# An antibody Fv against a phosphate ABC transporter substrate-binding protein

The starting design was an antibody Fv modelled against a phosphate ABC transporter substrate-binding protein from Pseudomonadota. All structures and outcomes here were predicted by computation, and none came from an experiment.

Target: MPVRRLLLLCLISWLLVQPAAEVRAELVVVVNARCGVAAMTRNEVVNLFFGRTRQFFNGVEAQPVDMLDSHPDRARFYNALLGKDLSEINAYWSRQVFSGRMQPPTKLGSPEEVLKWVVSHPGGIGFVELSKADARVRVVYELAP

Starting Fv: VH: QVQLVQSGAEVKKPGSSVKVSCKASGGTISNLQISWVRQAPGQGLEWMGWIKVVFGSTNYAQKFQGRVIITADESSNTAYMELNSLKSEDTAVYYCAKIYIYLGDDPDDPLFPYLDIWGQGTMVTVSS VL: DIVLTQTPLSLPVSLGDQASISCRSSQSLLDSGGGNVLHWYLQKPGQSPKLLIYKISTRASGVPDRFSGSGSGTDFTLKISRVEAEDLGVYFCSQTDDSDITTFGAGTKLELK

Modelled complex:
Amino acid sequence: MPVRRLLLLCLISWLLVQPAAEVRAELVVVVNARCGVAAMTRNEVVNLFFGRTRQFFNGVEAQPVDMLDSHPDRARFYNALLGKDLSEINAYWSRQVFSGRMQPPTKLGSPEEVLKWVVSHPGGIGFVELSKADARVRVVYELAP
Amino acid sequence: QVQLVQSGAEVKKPGSSVKVSCKASGGTISNLQISWVRQAPGQGLEWMGWIKVVFGSTNYAQKFQGRVIITADESSNTAYMELNSLKSEDTAVYYCAKIYIYLGDDPDDPLFPYLDIWGQGTMVTVSS
Amino acid sequence: DIVLTQTPLSLPVSLGDQASISCRSSQSLLDSGGGNVLHWYLQKPGQSPKLLIYKISTRASGVPDRFSGSGSGTDFTLKISRVEAEDLGVYFCSQTDDSDITTFGAGTKLELK
């Protein structure tokens, strides 16, 4: 095989393995498909996740879940929702716990666990990448529209 | 506390482009949502668009759609606003500003967004 | 697509006067969970704007009690009970919606007679 054809094949192979442009996966807020909520505002989402309200506007009791700090979706969620880092979020909950006002939501370790929670609880609400939502949940808020 | 430091004044010809920088210090730009607002001499404030740096997602005012490009470079901790096809009416001070969402501890406390940290402004003069 | 109309555009005063600035919204800004609320900014000469009043009537930190905001729906008012020299500048009403789109009024220049 001539050296010139080998060099051309190496150049073509190098071009084919170029990394794709960075794609930032969209996060969405999902609810139980049967809870009767089709859409939420940013403020409604914030109020439920931060324990400021306990029910959806239709009166169904909300059961929010969070992610473990170690899961990258947690930081991405609060940065996009509120422009806040995890230290600010954790400080909020520390003040709520110290005052005896509220306890933080349960933290789950994976999107699969979040989906199972949302499906199994009539007021379940959580956040996952859009690609991981399935037909048993409803997308009610998009963080990267 | 985060501070926003903008690039220096620019003089441009009609039909050209300008790219204004907005460097964050005292914090990481990846955690921020940055709005761009301009003020023509002796005039009011006009919102141009924003970027959510964590996703690179943007939203542009209809007036600037197709002429404005807002980006961020996390490695240099800097946001950018590029305005193309400049006209004399684009002569203005251009501000970057951080969107902050106040979240009170009491459920009855207000929850609201506002522009809390502003850059010092960048004068862009478009003249022939 | 919200338009905020401020009146007056210029407000000459003497120190110690009461001042009143109006802002009218093209659409209702009724708060139903903290969205679409009206704020006031003050831009002093040579400075960037700073938050003065948020959510219609609540003073930002460090803002003296001579500033008050009121209104609902489409009609909003900022009042200064006794103008001081440090209050001079341009006042903007503003709203930021749930998509973080920010709208400003044209501004009211508070200046000495």

Numbering runs sequentially along each chain, without an antibody scheme. Binder residues are marked VH or VL, and all others belong to the target.

The heavy chain supplied most of the contacts. In CDR-H2, VH Val54 and Phe55 lay against a patch around target Ala80, while VH Asn31 in CDR-H1 hydrogen-bonded to target Asn79. The long CDR-H3 combined nonpolar packing, backbone hydrogen bonds to target Arg52, and salt bridges to target Arg95 and Arg101. The light chain met the target at Thr41 through Asn43.

Each candidate was built on the best design so far, called the working design, and compared with it.

## CDR-L1 and the CDR-H2 patch

VL p.Gly33Val ranked about level with the start and was not kept. This CDR-L1 glycine had only grazed target Asn43, and valine made no lasting contact. A small nonpolar side chain apparently found nothing to use at this edge.

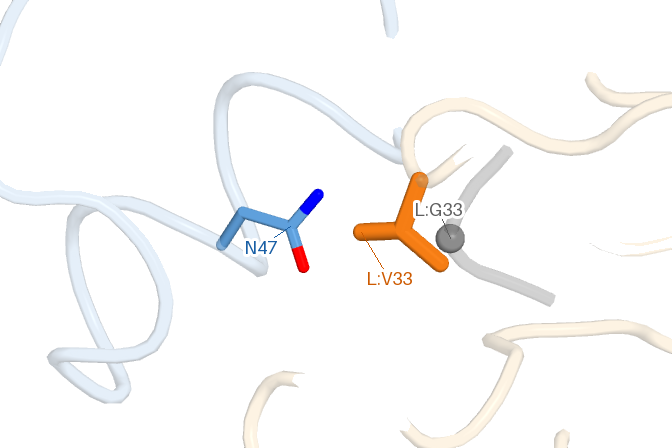
VL p.Gly33Val near target Asn47, with the old binder overlaid on the new pose, the old residue gray, the new one orange and the target blue. Each close-up shows one of several predicted models, with close polar atoms joined by dashes; the text follows the consensus of the predictions, so the two can differ.

VH p.Phe55Lys/p.Asp105Tyr ranked far worse and was discarded. VH Phe55 had rested against target Leu27, Arg76, Ala80, Leu143 and Ala144. In CDR-H3, VH Asp105 had formed a salt bridge with target Arg95 and a backbone hydrogen bond to Gln96. The new complex could not be placed reliably. Putting a charge in a mostly hydrophobic patch and removing a charge pair could each be costly, but their effects were not separated.

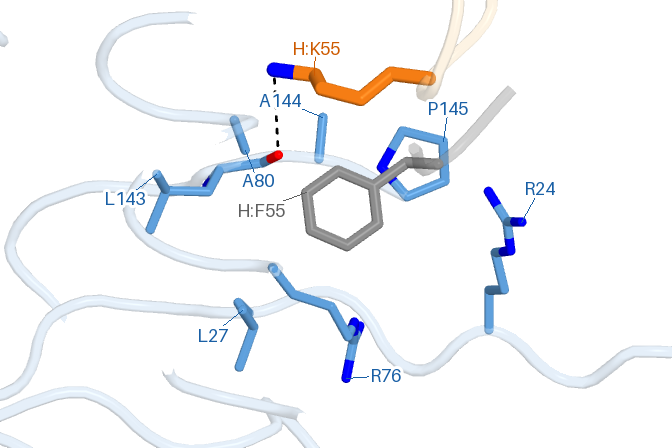
VH p.Phe55Lys with target Leu27, Arg76, Ala80, Leu143 and Ala144.

VH p.Val53Ala left the ranking essentially unchanged, so valine stayed. Although it neighbored contact residues in CDR-H2, neither side chain steadily touched the target, which probably explains the tolerance.

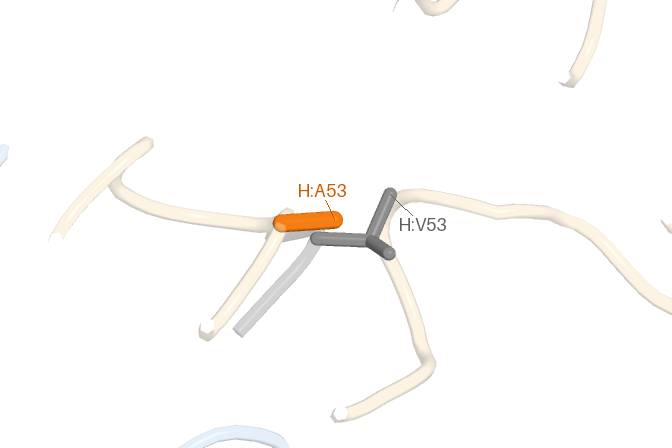
VH p.Val53Ala, with no target residue near enough to draw.

VH p.Phe55Leu/VL p.Gly33Arg was superior by the score and became the working design. VH Leu55 kept the packing against target Ala80, Leu143 and Ala144 but gave up Leu27 and Arg76. VL Arg33 just brushed target Asn47, and VH Ile101 lost its contact with target Arg42. Leucine preserved the hydrophobic character of the patch, but these contacts did not explain the gain, and neither replacement can be credited alone.

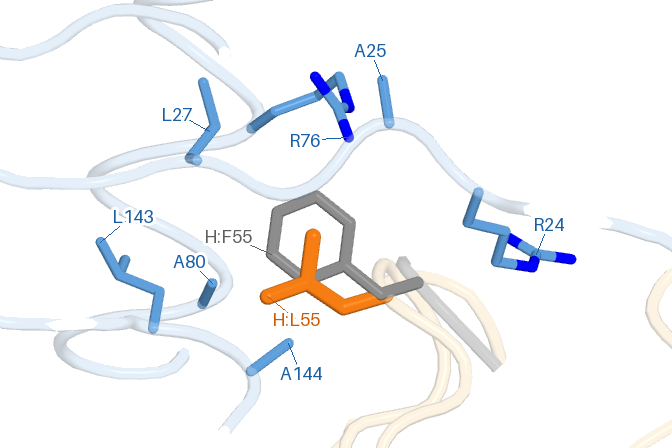
VH p.Phe55Leu with target Leu27, Arg76, Ala80, Leu143 and Ala144.

## CDR-H3 and CDR-L3 beside the target's arginines

With VH p.Pro107Lys the ranking held steady, and proline was retained. Both residues lay against target Arg52 from CDR-H3, while VL Asp98 picked up a contact with target Thr41. A positive charge beside an arginine might seem unfavorable, but lysine's flexible chain may have let it keep the charge clear.

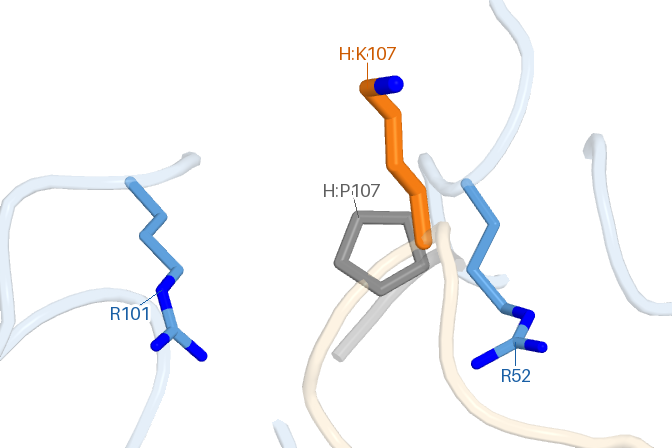
VH p.Pro107Lys beside target Arg52 and Arg101.

VL p.Asp97Arg made no real difference to the ranking and was set aside. The CDR-L3 aspartate had been at the fringe of target Arg42, and arginine found no regular partner. New contacts elsewhere, including VH Trp50 against target Pro145, brought no net benefit. The position seemed too peripheral for its charge to matter.

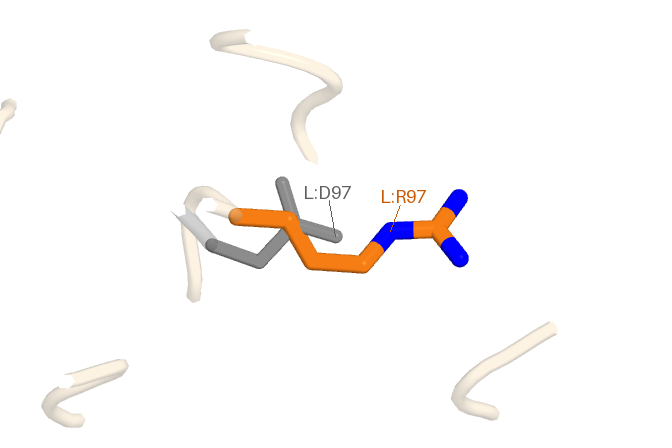
VL p.Asp97Arg, with no target residue within drawing range.

VH p.Leu111Asp was inferior by the score and was dropped. The CDR-H3 leucine had packed against target Asn43 and Val46. Aspartate kept both contacts and added a salt bridge to target Arg42 and a backbone hydrogen bond to Asn43. However, VH Leu103 and Asp106 lost interactions with target Arg52, and VH Asp105 lost its packing on target Arg95. The new salt bridge probably could not repay the cost of partly burying a charge and disturbing the loop.

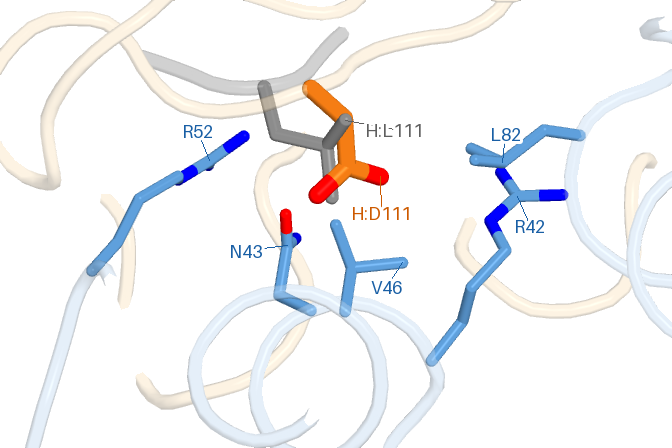
VH p.Leu111Asp among target Arg42, Asn43, Val46, Arg52 and Leu82.

## CDR-H1 and the length of CDR-H3

VH p.Gln33His ranked better and was carried forward. The CDR-H1 glutamine had made no consistent contact. Histidine hydrogen-bonded to the backbone of target Asn79, Ala80 and Gly83 and packed against Ala80, Leu82 and Gly83. A compact ring with polar nitrogens plausibly suited this helix end, where backbone groups are exposed. The gain came even though VH Lys52 lost its hydrogen bonds to target Ala80 and Leu143 and now sat near the like charge of target Arg42.

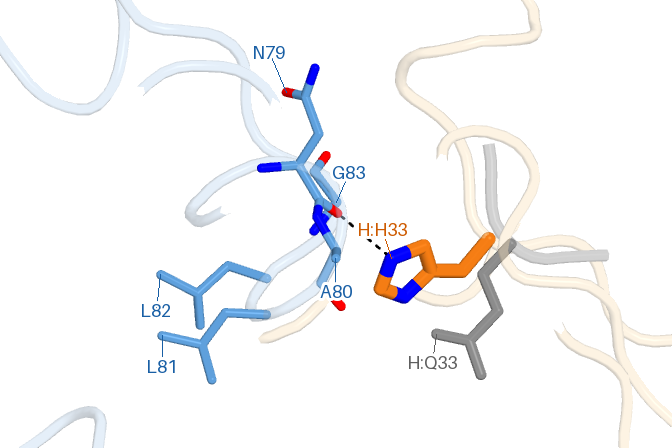
VH p.Gln33His against target Asn79 through Gly83.

VH p.Pro107Asp tied with the working design and was not adopted. Aspartate leaned on target Arg52 as proline had, without forming a salt bridge, and VH His33 lost its hydrogen bond to target Ala80. With both signs tolerated, charge appeared unimportant here.

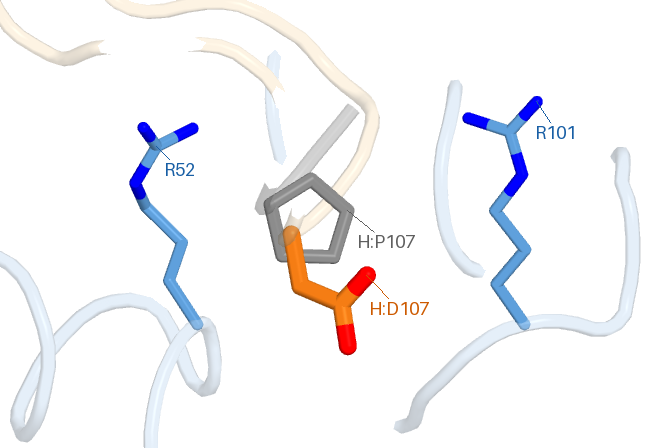
VH p.Pro107Asp beside target Arg52 and Arg101.

VH p.Pro113Ser proved superior by the score and joined the working design. The proline, late in CDR-H3, had hardly reached target Arg42, and serine had no stable target contact. Elsewhere, VH Leu55 gained packing on target Leu27 and VL Asp98 hydrogen-bonded to target Thr41, while VH His33 lost touch with target Ala80. The benefit was presumably indirect, perhaps because removing proline's backbone constraint let the loop settle differently.

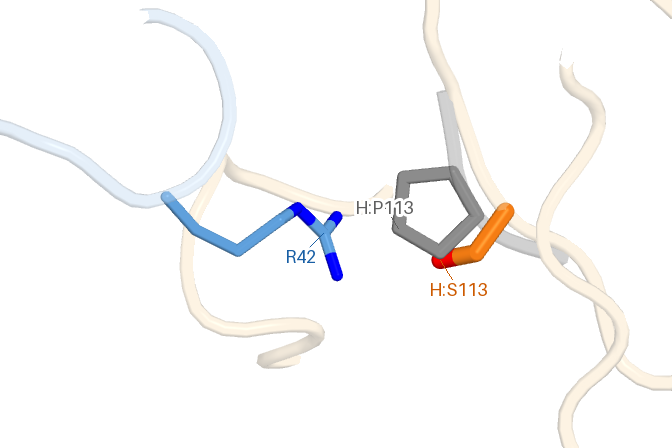
VH p.Pro113Ser near target Arg42.

For VH p.Gly104Tyr the ranking was worse, so glycine remained. Both residues made a backbone hydrogen bond to target Arg52, and the aromatic ring added no contact. VL Asp98 gained a hydrogen bond to target Asn43, but VH Asp105 lost its backbone bond to target Gln96. This part of CDR-H3 may depend on glycine's small size or backbone freedom.

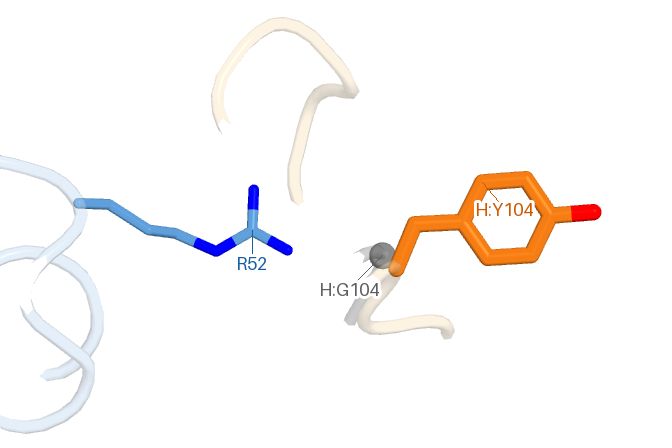
VH p.Gly104Tyr next to target Arg52.

VH p.Leu111Lys was far inferior by the score and was rejected. Lysine lost leucine's packing on target Asn43 and Val46, and the pose shifted. VH Asn31 lost a hydrogen bond to target Asn79, and VH His33 came away from target Leu82 and Gly83. Since aspartate had also ranked worse, the site seemed to favor a nonpolar side chain, with repulsion from nearby target arginines possibly adding to lysine's penalty.

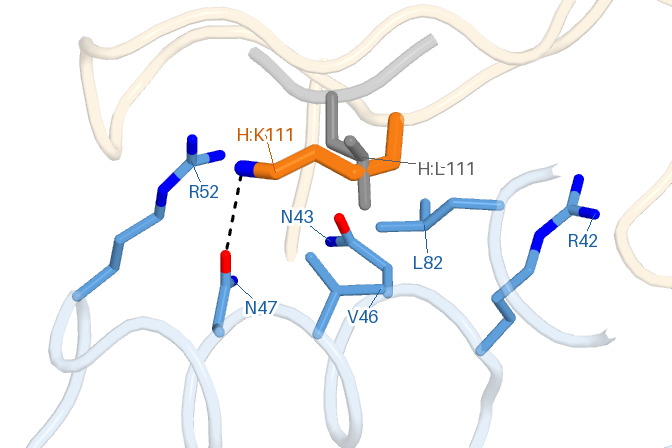
VH p.Leu111Lys with target Arg42, Asn43, Val46, Asn47, Arg52 and Leu82.

## Heavy-chain contacts around target Asn79, Leu82 and Arg52

VH p.Val53Thr/p.Ile101Leu ranked much the same and was not taken up. VH Val53 had skimmed target Arg24, whereas threonine had no steady contact. In CDR-H3, VH Leu101 kept isoleucine's packing on target Leu82 and backbone bond to Lys84 but lost Arg42. Retaining the hydrophobic contact and backbone bond may have been enough.

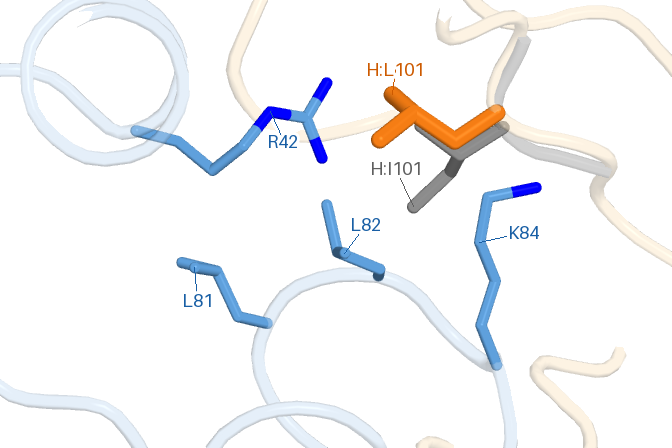
VH p.Ile101Leu with target Arg42, Leu81, Leu82 and Lys84.

VH p.Ser30Gly ranked neither better nor worse, and serine was left in place. Both residues made only glancing contact with target Asn79 from CDR-H1. The neighboring VH Asn31 lost a hydrogen bond to that residue without evident cost, suggesting the bond was dispensable by itself.

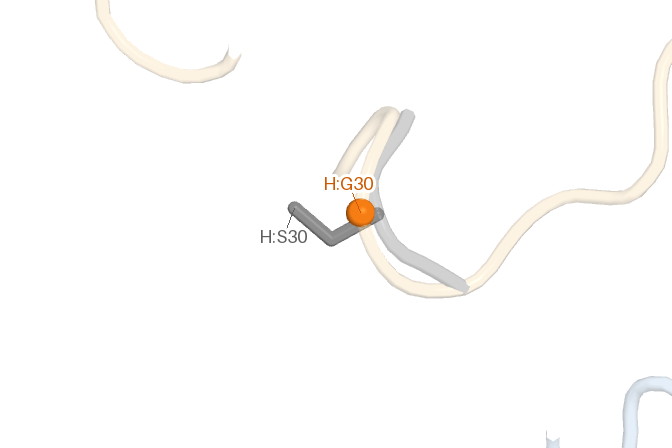
VH p.Ser30Gly, with no target residue close enough to show.

VH p.Ser57Thr/p.Leu103Ile ranked worse and was not retained. In CDR-H2, VH Thr57 added target Pro145 to serine's contact with Ala144. In CDR-H3, VH Ile103 kept target Phe50 and Arg52, lost Tyr92, and gained Val46, Leu82 and Lys84. VH Leu55 also lost target Leu27, and VH Asn31 lost its backbone bond to target Asn79. Branching close to the backbone may have spoiled the fit despite the added contacts, though either replacement could have been responsible.

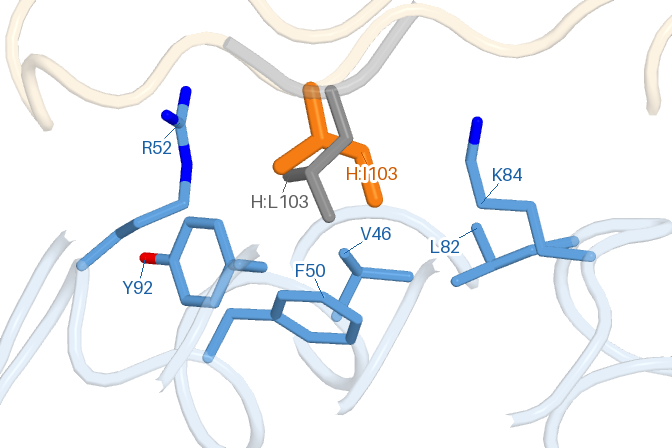
VH p.Leu103Ile among target Val46, Phe50, Arg52, Leu82, Lys84 and Tyr92.

VH p.Ile101Tyr came out about even, so isoleucine stayed. Tyrosine preserved the packing on target Arg42 and Leu82 and the backbone bond to Lys84, and also reached Gly83. Other gains and losses may have canceled out: VH His33, for example, traded target Leu82 for Ala80. There appeared to be room for a ring but no reward for it.

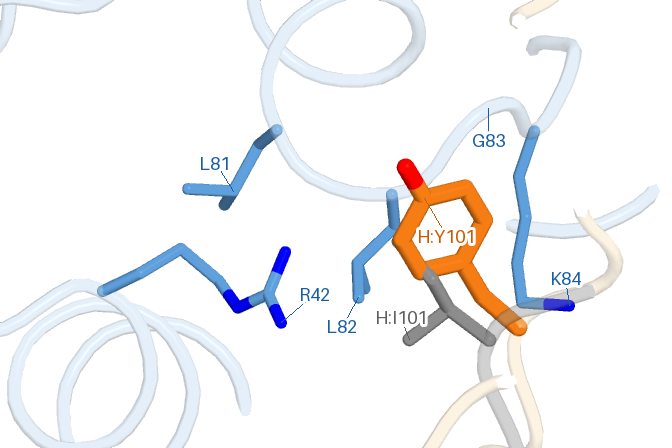
VH p.Ile101Tyr with target Arg42 and Leu81 through Lys84.

VH p.Pro107Leu did not appreciably move the ranking and was passed over. Proline had by now been touching target Arg52 and Arg101, and leucine kept only Arg52. VL Arg33 gained a hydrogen bond to target Thr53, while VH Asp105 lost its backbone bond to target Gln96. Every residue tried here could lie along target Arg52, which may be all the position required.

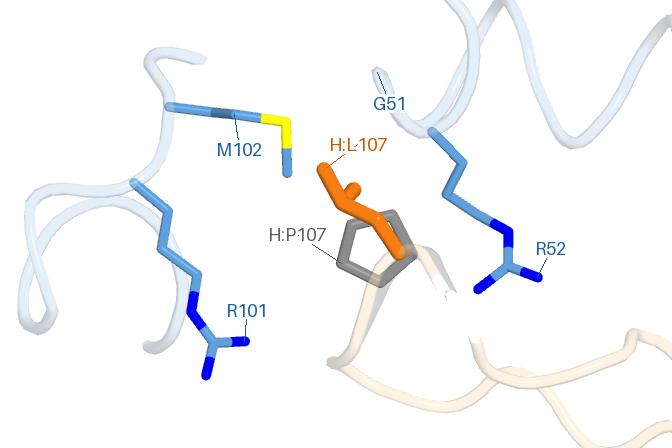
VH p.Pro107Leu with target Gly51, Arg52, Arg101 and Met102.

## The interface as a whole

The best design carried VH p.Gln33His/p.Phe55Leu/p.Pro113Ser and VL p.Gly33Arg. It ranked far better than the start, and its interface was predicted with confidence.

Final Fv: VH: QVQLVQSGAEVKKPGSSVKVSCKASGGTISNLHISWVRQAPGQGLEWMGWIKVVLGSTNYAQKFQGRVIITADESSNTAYMELNSLKSEDTAVYYCAKIYIYLGDDPDDPLFSYLDIWGQGTMVTVSS VL: DIVLTQTPLSLPVSLGDQASISCRSSQSLLDSRGGNVLHWYLQKPGQSPKLLIYKISTRASGVPDRFSGSGSGTDFTLKISRVEAEDLGVYFCSQTDDSDITTFGAGTKLELK

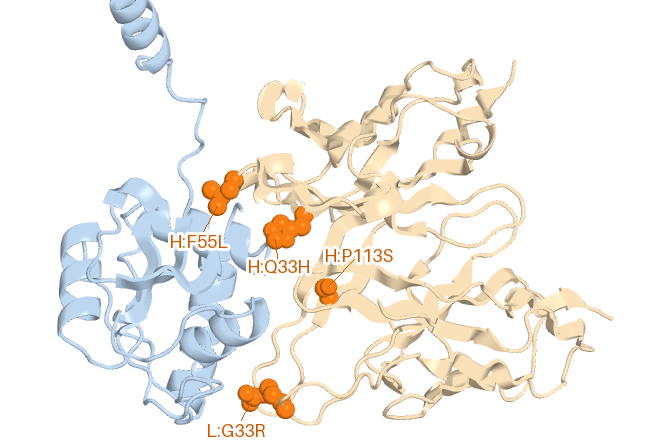
The final complex, with the target pale blue, the binder pale orange and the side chains that differ from the start as orange spheres.

The predictions favored nonpolar side chains at the main packing sites. The clearest case was VH Leu111 against target Asn43 and Val46. VH Leu55 covered target Leu27, Ala80, Leu143 and Ala144, and VH Leu103 met target Phe50, Arg52 and Tyr92, although both positions were varied only in pairs. VH position 101, over target Leu82, accepted aliphatic or aromatic residues.

Among polar contacts, the predictions favored histidine at VH 33 against the target backbone around Asn79 to Gly83. The best design also kept backbone bonds from VH Gly104, Asp106 and Asp109 to target Arg52. Acidic residues met the target's arginines, VH Asp105 at Arg95 and VL Asp98 and Asp100 at Arg42, but their individual contributions were not isolated. Away from direct contact, serine was preferred to proline at VH 113, while VH 30, 53 and 107 and VL 97 tolerated what was tried.

The predictions argued against either charge at VH 111, a bulky ring at VH 104, lysine at VH 55 combined with tyrosine at VH 105, and threonine at VH 57 combined with isoleucine at VH 103. On this arginine-rich surface, they favored preserving the nonpolar packing and the CDR-H3 backbone bonds over adding a salt bridge at their expense.